This problem set concerns ribosome-binding factor A from a Parcubacteria bacterium, a small protein that helps mature the small ribosomal subunit. The binder is a nanobody, numbered sequentially along the chain shown. The chemical problem is a mixed surface: at this site the target shows greasy side chains, charges of both signs, and stretches of exposed backbone, all close together. A binder has to satisfy each kind without spoiling its neighbors. All structures and outcomes below were computed, not measured at the bench.

Target sequence: MKERRRERLASFIREELPDFFKQEFDVLVNVLISILHIEITESGARTDVFVSVFPDDHKEQVAKALKMRENKAAHFLRSRLRSKYAPAVRFHVR

Starting nanobody sequence: QVQLQESGGGLVQAGGSLRLSCAASGNSISNYAIGWYRQAPGKEREFVAAIDSGGSTKYADSVKGRFTISRDNAKNTVYLQMNSLKPEDTAVYYCASALATYWGQGTQVTVSS

The predicted pose of the binder on its target:
């Protein structure tokens, strides 16, 4: 995948993925989940999403919840891209 | 969806002060945690400070004692008061809501030595 296309895809994902967080965690208004950085592999097969969580005592619970939802996140992004293919999604809580 | 707009950045000499604003629209932020993050060229975004709905705060170690986060729910705004600024504070500063609101363009802070 060309680097410019990867950059555009990462920007799109950064803009769309917050809706997924809102959908999945809408009762957690006093917990901050924020996207720090997105990396897409050269092949375009995987998207690594790096997030922060505040307050810190919610980090482990949110990390577990995000990991359980990686496939759902991939399907969410596929539908927003109107694509036959969705990259795999991996969440990393910092 | 809450929309956040950062402002208040600029060029300042080391030792100086700036106050950043994170103005919210589209919904009240009174029940939301709000955070400030910054990104210098070639680096990942890093956490700076956060405030929850009850007023509890957290700061990155690199800014403790120099930066103060506060909220004014009547103005639907969160502030970052930055004192004793250092060249390493140079970055684009972004605010974010609890629901991972969009990273906008941010506000540039440049601290000259």
């Amino acid at each position: 995948m060309k680097e410019r296309r990867r950059e555009r895809l990462a920007s799109f994902i950064r803009e769309e993925l917050p809706d997924f967080f809102k959908q999945e965690f809408d009762v957690l208004v006093n917990v901050l989940i924020s996207i720090l950085h997105i990396e897409i592999t050269e092949s375009g097969a995987r998207t690594d999403v790096f997030v922060s969580v505040f307050p810190d005592d919610h980090k482990e619970q949110v990390a577990k919840a995000l990991k359980m939802r990686e496939n759902k996140a991939a399907h969410f992004l596929r539908s927003r891209l109107r694509s036959k293919y969705a990259p795999a999604v991996r969440f990393h809580v910092r | 969806q809450v929309q956040l707009q950062e402002s208040g950045g600029g060029l300042v000499q080391a030792g100086g002060s700036l106050r950043l604003s994170c103005a919210a629209s589209g919904n009240s932020i009174s029940n939301y945690a709000i955070g400030w993050y910054r990104q210098a060229p070639g680096k990942e975004r890093e956490f700076v400070a956060a405030i929850d709905s009850g007023g509890s705060t957290k700061y990155a170690d690199s800014v403790k004692g120099r930066f103060t986060i506060s909220r004014d729910n009547a103005k639907n705004t969160v502030y970052l008061q930055m004192n004793s600024l250092k060249p390493e504070d140079t970055a684009v500063y972004y605010c974010a809501s609890a629901l991972a609101t969009y990273w906008g363009q941010g506000t540039q802070v440049t601290v000259s030595s």

This starting nanobody was the first parent. Each variant carried one mutation and was compared with the parent of the moment.

## Variant 1: A to F at position 96

A96 sits in CDR3, where it made only faint contact with the target's L32 and S34. The mutation put a large aromatic ring in place of a methyl group. It was expected to make no real difference, so the parent stayed. F96 lay against the target's S34, while the binder's K58 came near the target's K59, a like charge. A small polar serine probably offers an aromatic ring little to gain from.

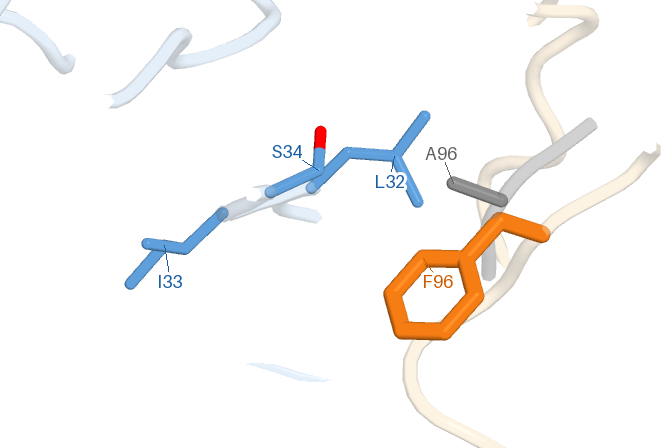
The A to F mutation at position 96, with the old side chain in gray, the new one in orange, and the target's L32, I33 and S34 in blue. Here and below, any dashes link polar atoms that lie close in one sampled model; the description keeps to bonds found in a majority of the models.

## Variant 2: S to D at position 97

The next residue in CDR3, S97, just reached the target's L32. The mutation added a negative charge there. Predicted binding was essentially unchanged, and the parent was kept. D97 still only grazed L32, and the binder's Y37 no longer packed on the target's L32 and S34. An acid gains little beside a greasy leucine, which may be why the charge brought no benefit.

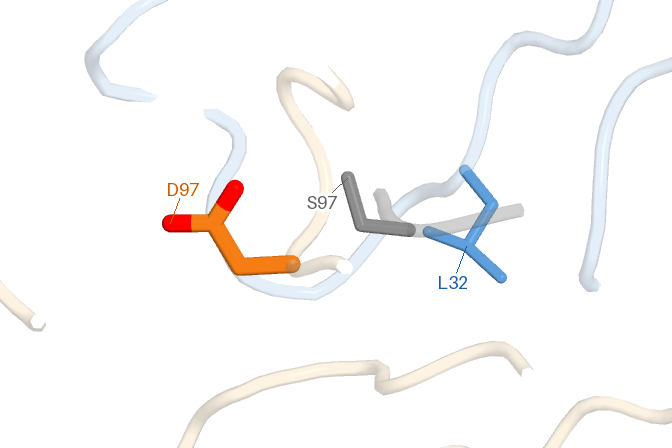
The S to D mutation at position 97, shown with the target's L32.

## Variant 3: K to R at position 58

K58, in CDR2, lay against the target's F54. The mutation kept the positive charge but changed the group carrying it. This was expected to help, and by a large margin, so the variant became the parent. R58 still packed on F54, and its side chain added a hydrogen bond to the backbone of V53 and a salt bridge with D56. Elsewhere, the binder's A33 gained contact with L32 and T101 with K22, while Y37 lost L32. The likely reason is that arginine can pair with an acid and hydrogen bond at the same time.

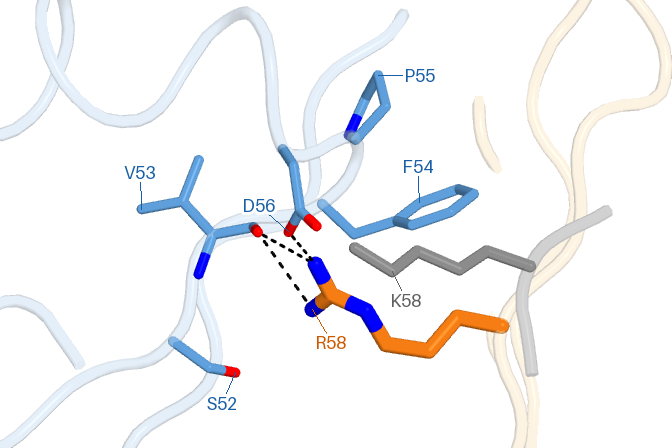
The K to R mutation at position 58, shown with the target's S52, V53, F54, P55 and D56.

## Variant 4: Y to R at position 32

In CDR1, Y32 packed on the target's V29. The mutation exchanged an aromatic ring for a long, charged chain. No change was expected, and the R58 parent carried on. R32 also packed on V29, and the backbone of the neighboring A33 gained a hydrogen bond to N30. The contact with V29 evidently did not need an aromatic ring, which may explain the even result.

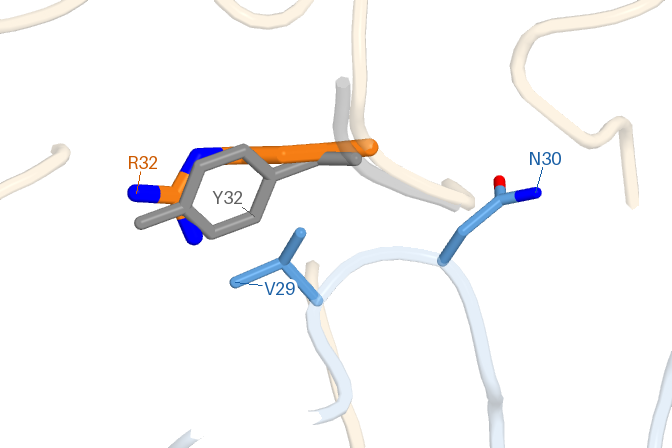
The Y to R mutation at position 32, shown with the target's V29 and N30.

## Variant 5: G to F at position 35

G35, at the end of CDR1, had only a marginal contact with the target's L32. The mutation replaced the smallest residue with a bulky aromatic one. It was expected to hurt badly, and the parent was unchanged. The model could not place F35 against the target with any confidence, so there are no new contacts to interpret. Sheer size is a plausible culprit, but only that.

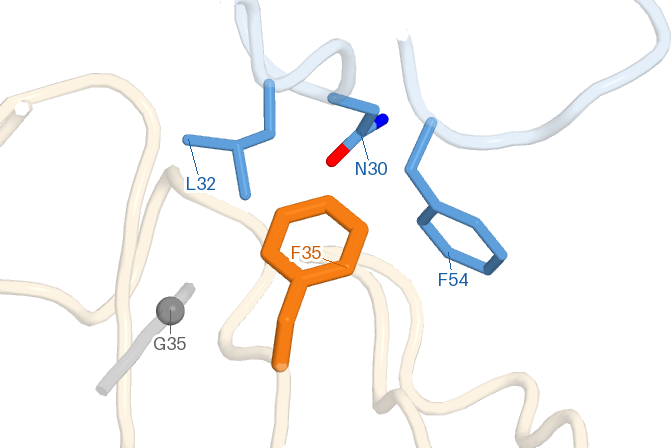
The G to F mutation at position 35, shown with the target's N30, L32 and F54.

## Variant 6: A to P at position 33

A33, in CDR1, paired backbone to backbone with the target's V29 and packed on N30, V31 and L32. The mutation to proline was expected to hurt, and the parent held. P33 kept those packing contacts and added F54, but the hydrogen bond with V29 was gone. Also lost were the binder's E44 salt bridge with R14, a backbone hydrogen bond from S53 to N30, and A98's contact with V29. Proline is poorly suited to backbone hydrogen bonding, so the broken pairing probably mattered more than the added packing.

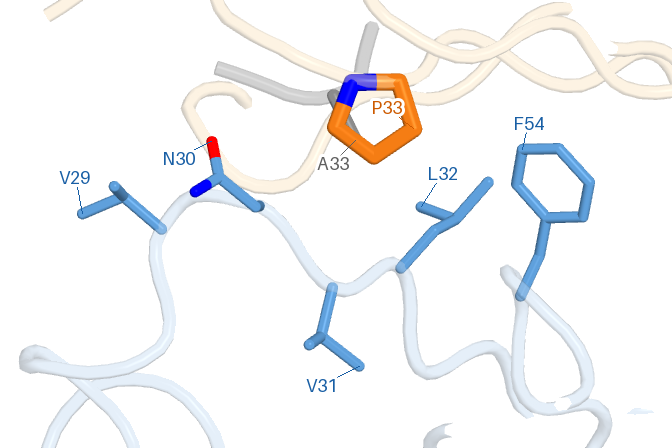
The A to P mutation at position 33, shown with the target's V29, N30, V31, L32 and F54.

## Variant 7: R to G at position 58

This mutation returned to CDR2, where R58 held the salt bridge with the target's D56, the hydrogen bond to the backbone of V53, and the packing on F54. Glycine in its place was expected to hurt, so R58 remained in the parent. G58 kept only a trace of contact with F54. With no side chain, it could supply neither charge nor bulk, which is the likely reason.

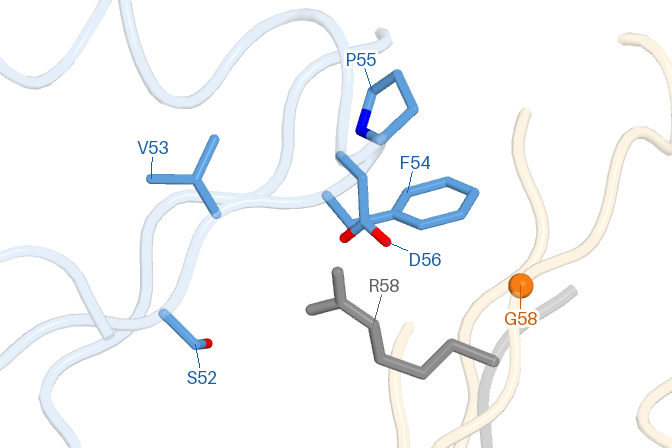
The R to G mutation at position 58, shown with the target's S52, V53, F54, P55 and D56.

## Variant 8: Y to N at position 32

Y32 was still packed on the target's V29 when this mutation swapped it for a short polar residue. The variant was expected to do about as well as the parent, which was retained. N32 met V29 and N30 only lightly, and A33's backbone again gained a hydrogen bond to N30. That extra bond may have made up for the weaker packing.

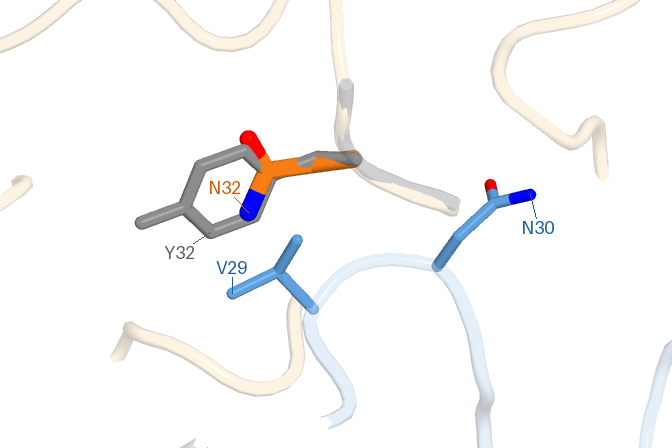
The Y to N mutation at position 32, shown with the target's V29 and N30.

## Variant 9: A to Y at position 50

A50, in CDR2, packed on the target's F54. The mutation introduced a large side chain with both a ring and a hydroxyl. On balance it was expected neither to help nor to hurt, and the parent stayed. Y50's side chain hydrogen bonded to the backbone of N30 and packed on L32, F54 and P55, but the whole binder shifted. A33 lost V31 and L32, and Y37 lost its hydrogen bond to S34. The gains and losses may simply have canceled.

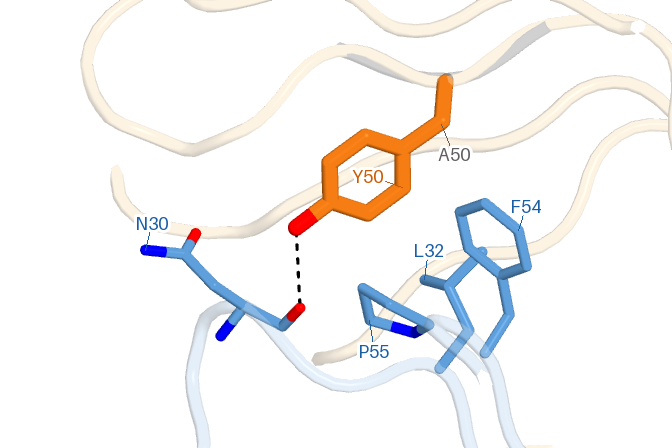
The A to Y mutation at position 50, with the old binder laid onto the new pose and the target's N30, L32, F54 and P55.

## Variant 10: A to L at position 98

A98, in CDR3, touched the target's V29. The mutation lengthened a small greasy side chain into a larger one. It was expected to help, and this variant became the parent, now carrying R58 and L98. L98 packed on a greasy group made of F21, F25, L28 and I33. Burying more nonpolar surface is the likely source of the gain.

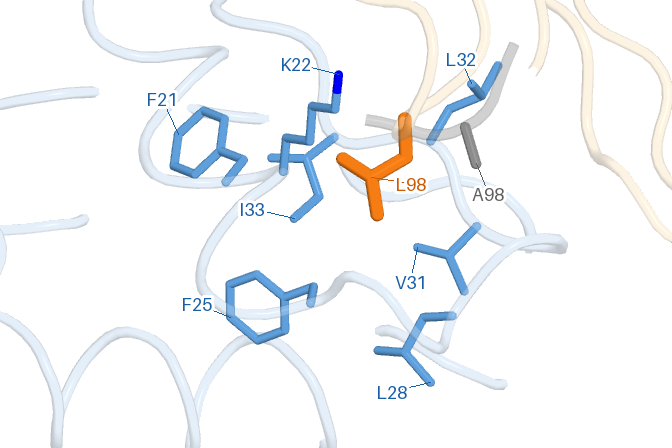
The A to L mutation at position 98, shown with the target's F21, K22, F25, L28, V31, L32 and I33.

## Variant 11: I to F at position 34

I34, in CDR1, was at the fringe of the interface, near the target's L32. The mutation to a bulkier aromatic residue was expected to hurt, and the parent was kept. F34 had the same slight contact with L32, but its neighbor A33 no longer packed on L32 or F54. The larger ring may have disturbed that neighbor.

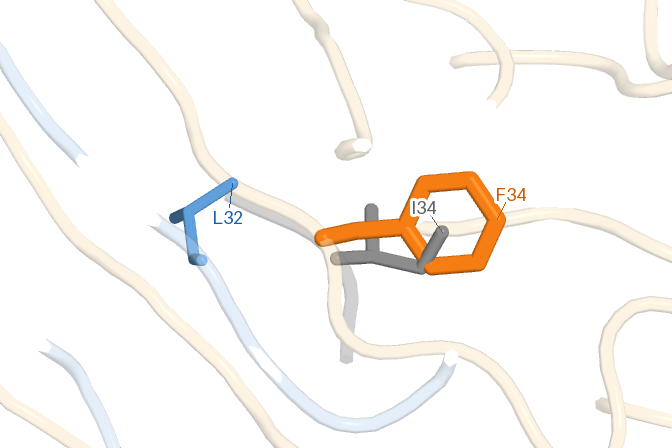
The I to F mutation at position 34, shown with the target's L32.

## Variant 12: A to Y at position 50, with L98 in place

The mutation from variant 9 was repeated, this time in the parent with L98. A50 again packed on the target's F54. Here the change was expected to hurt severely, and A50 stayed. Y50 made the same contacts as before, with N30, L32, F54 and P55, and the pose shifted again. A33 lost V31, L32 and F54. L98 is the only difference between the two parents, so the new pose may suit it poorly, though the contacts do not show how.

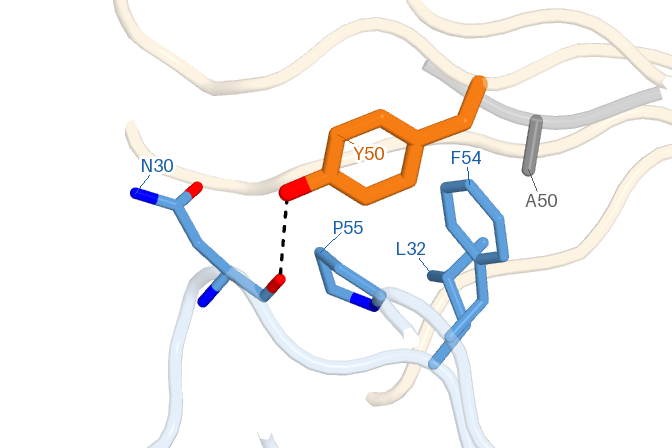
The A to Y mutation at position 50 in the parent with L98, shown with the target's N30, L32, F54 and P55.

## Variant 13: L to W at position 98

L98 packed on the target's F21, F25, L28 and I33. The mutation offered a still larger greasy side chain. It was expected to hurt a great deal, and L98 was kept. W98 held F21, F25 and L28 and hydrogen bonded to the backbone of F25, but lost I33, while A33 lost F54. Tryptophan is probably too big for this spot.

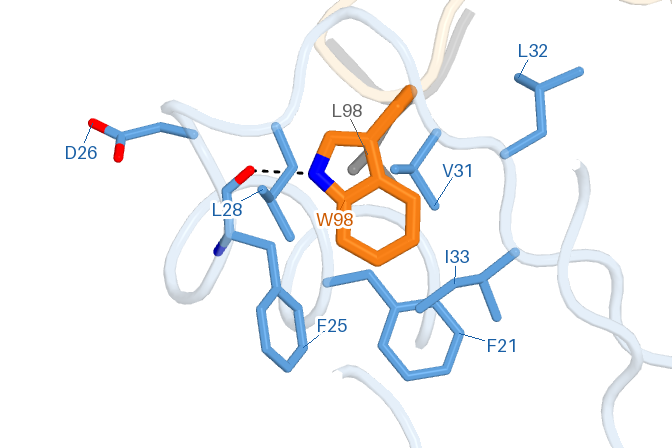
The L to W mutation at position 98, shown with the target's F21, F25, D26, L28, V31, L32 and I33.

## Variant 14: D to L at position 52

D52, in CDR2, packed on the target's F54. The mutation removed its charge and put a greasy side chain beside that ring. Much weaker binding was predicted, and the parent stood. No reliable placement of L52 emerged, so the contacts cannot explain the result.

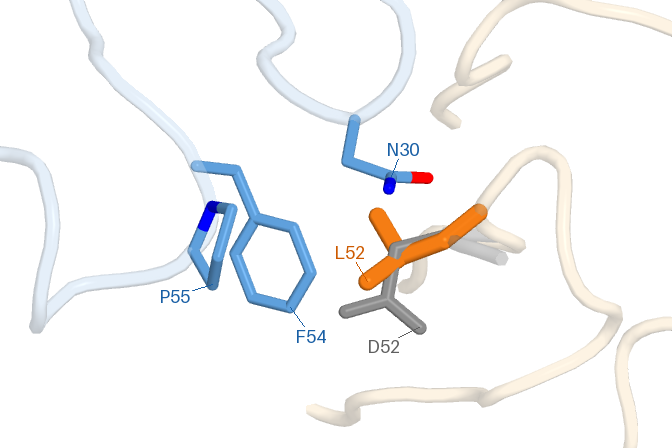
The D to L mutation at position 52, shown with the target's N30, F54 and P55.

## Variant 15: T to P at position 101

T101, late in CDR3, only skimmed the target's P18, D19 and K22. Proline there was expected to hurt strongly, leaving the parent in place. P101 packed on P18 and K22, and Y102 gained a hydrogen bond to D19. Against that, A33 lost L32, E44 lost its packing on R14, and R45 lost a backbone hydrogen bond to R14. Proline's rigidity may have forced this trade.

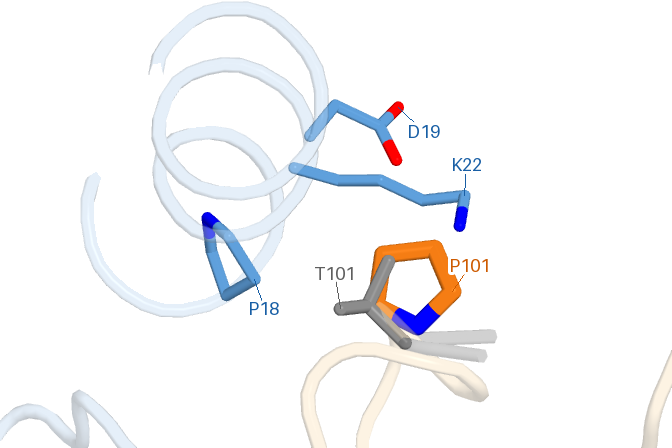
The T to P mutation at position 101, shown with the target's P18, D19 and K22.

## Variant 16: A to V at position 33

A33 paired by backbone with the target's V29 and packed on N30, V31, L32 and F54. The mutation added only a little bulk, yet it was expected to hurt badly, and A33 stayed. V33 kept every one of those contacts. What disappeared was S53's pair of hydrogen bonds to N30. The extra size may have crowded that area.

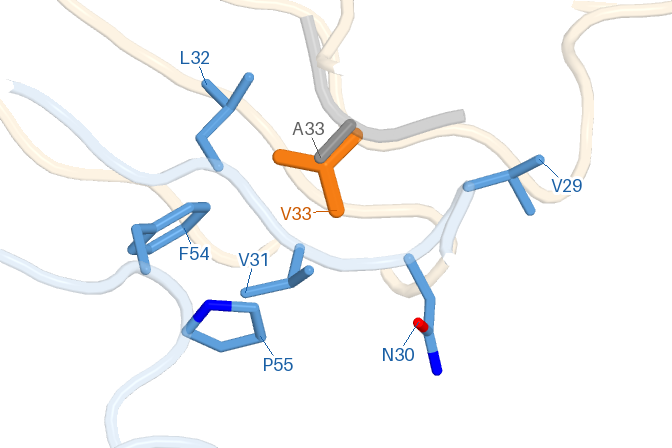
The A to V mutation at position 33, shown with the target's V29, N30, V31, L32, F54 and P55.

## Variant 17: S to R at position 56

S56, in CDR2, came only just within reach of the target's F54. The mutation brought in a long, positively charged side chain. It was expected to help, and the variant replaced the parent. R56 packed on P55 and formed a salt bridge with D57. D52 also gained contact with N30, while L99 lost V29. The new pairing of opposite charges is the likely reason.

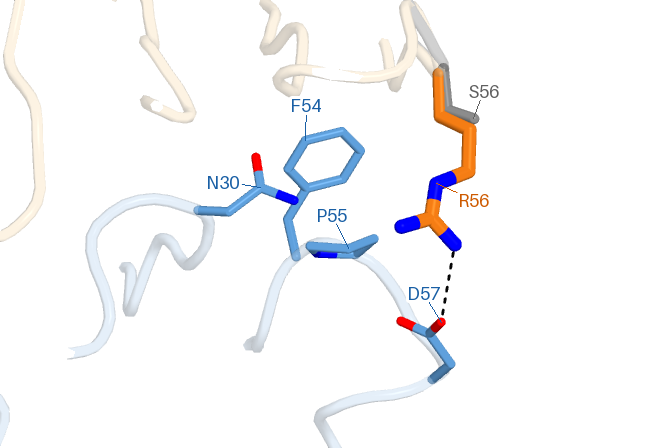
The S to R mutation at position 56, shown with the target's N30, F54, P55 and D57.

## The final design

The last parent was the best design overall. It carried R56, R58 and L98, and was predicted to bind far better than the starting nanobody.

Final nanobody sequence: QVQLQESGGGLVQAGGSLRLSCAASGNSISNYAIGWYRQAPGKEREFVAAIDSGGRTRYADSVKGRFTISRDNAKNTVYLQMNSLKPEDTAVYYCASLLATYWGQGTQVTVSS

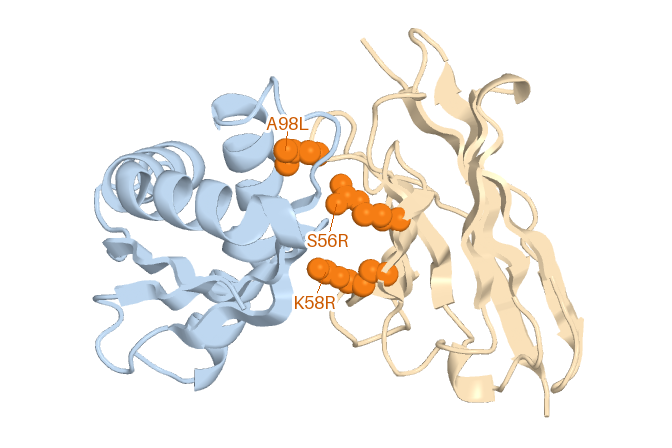
The whole final complex, with the target in pale blue, the binder in pale orange, and the side chains that differ from the start as orange spheres.

## What this target wants from a binder

The predictions favor positive charge from CDR2 facing the target's acids. Arginine at 58 meets D56 and was favored over both lysine and glycine; arginine at 56 meets D57.

From CDR3, they favor a mid-sized greasy side chain at 98, set among F21, F25, L28 and I33. Leucine was favored over alanine, and tryptophan was predicted to be much worse than leucine.

At 33, they favor a small residue that can pair with the backbone of V29. Proline lost that pairing; valine kept it and still fared badly, so size seems to matter too.

Several positions call for caution. Tyrosine at 50 was neutral in one parent and strongly unfavorable in the next, so alanine is the safer choice. Aspartate at 52 is best kept, though leucine was the only alternative tried and its failure is unexplained. Bulky aromatics at 34 and 35, and proline at 101, are best avoided. Position 32 tolerated arginine and asparagine, and the single changes tried at 96 and 97 brought no gain.

The broader lesson is to match charge with charge and grease with grease, and then to check what the neighbors lose. Several variants gained contacts of their own and were still predicted to bind worse.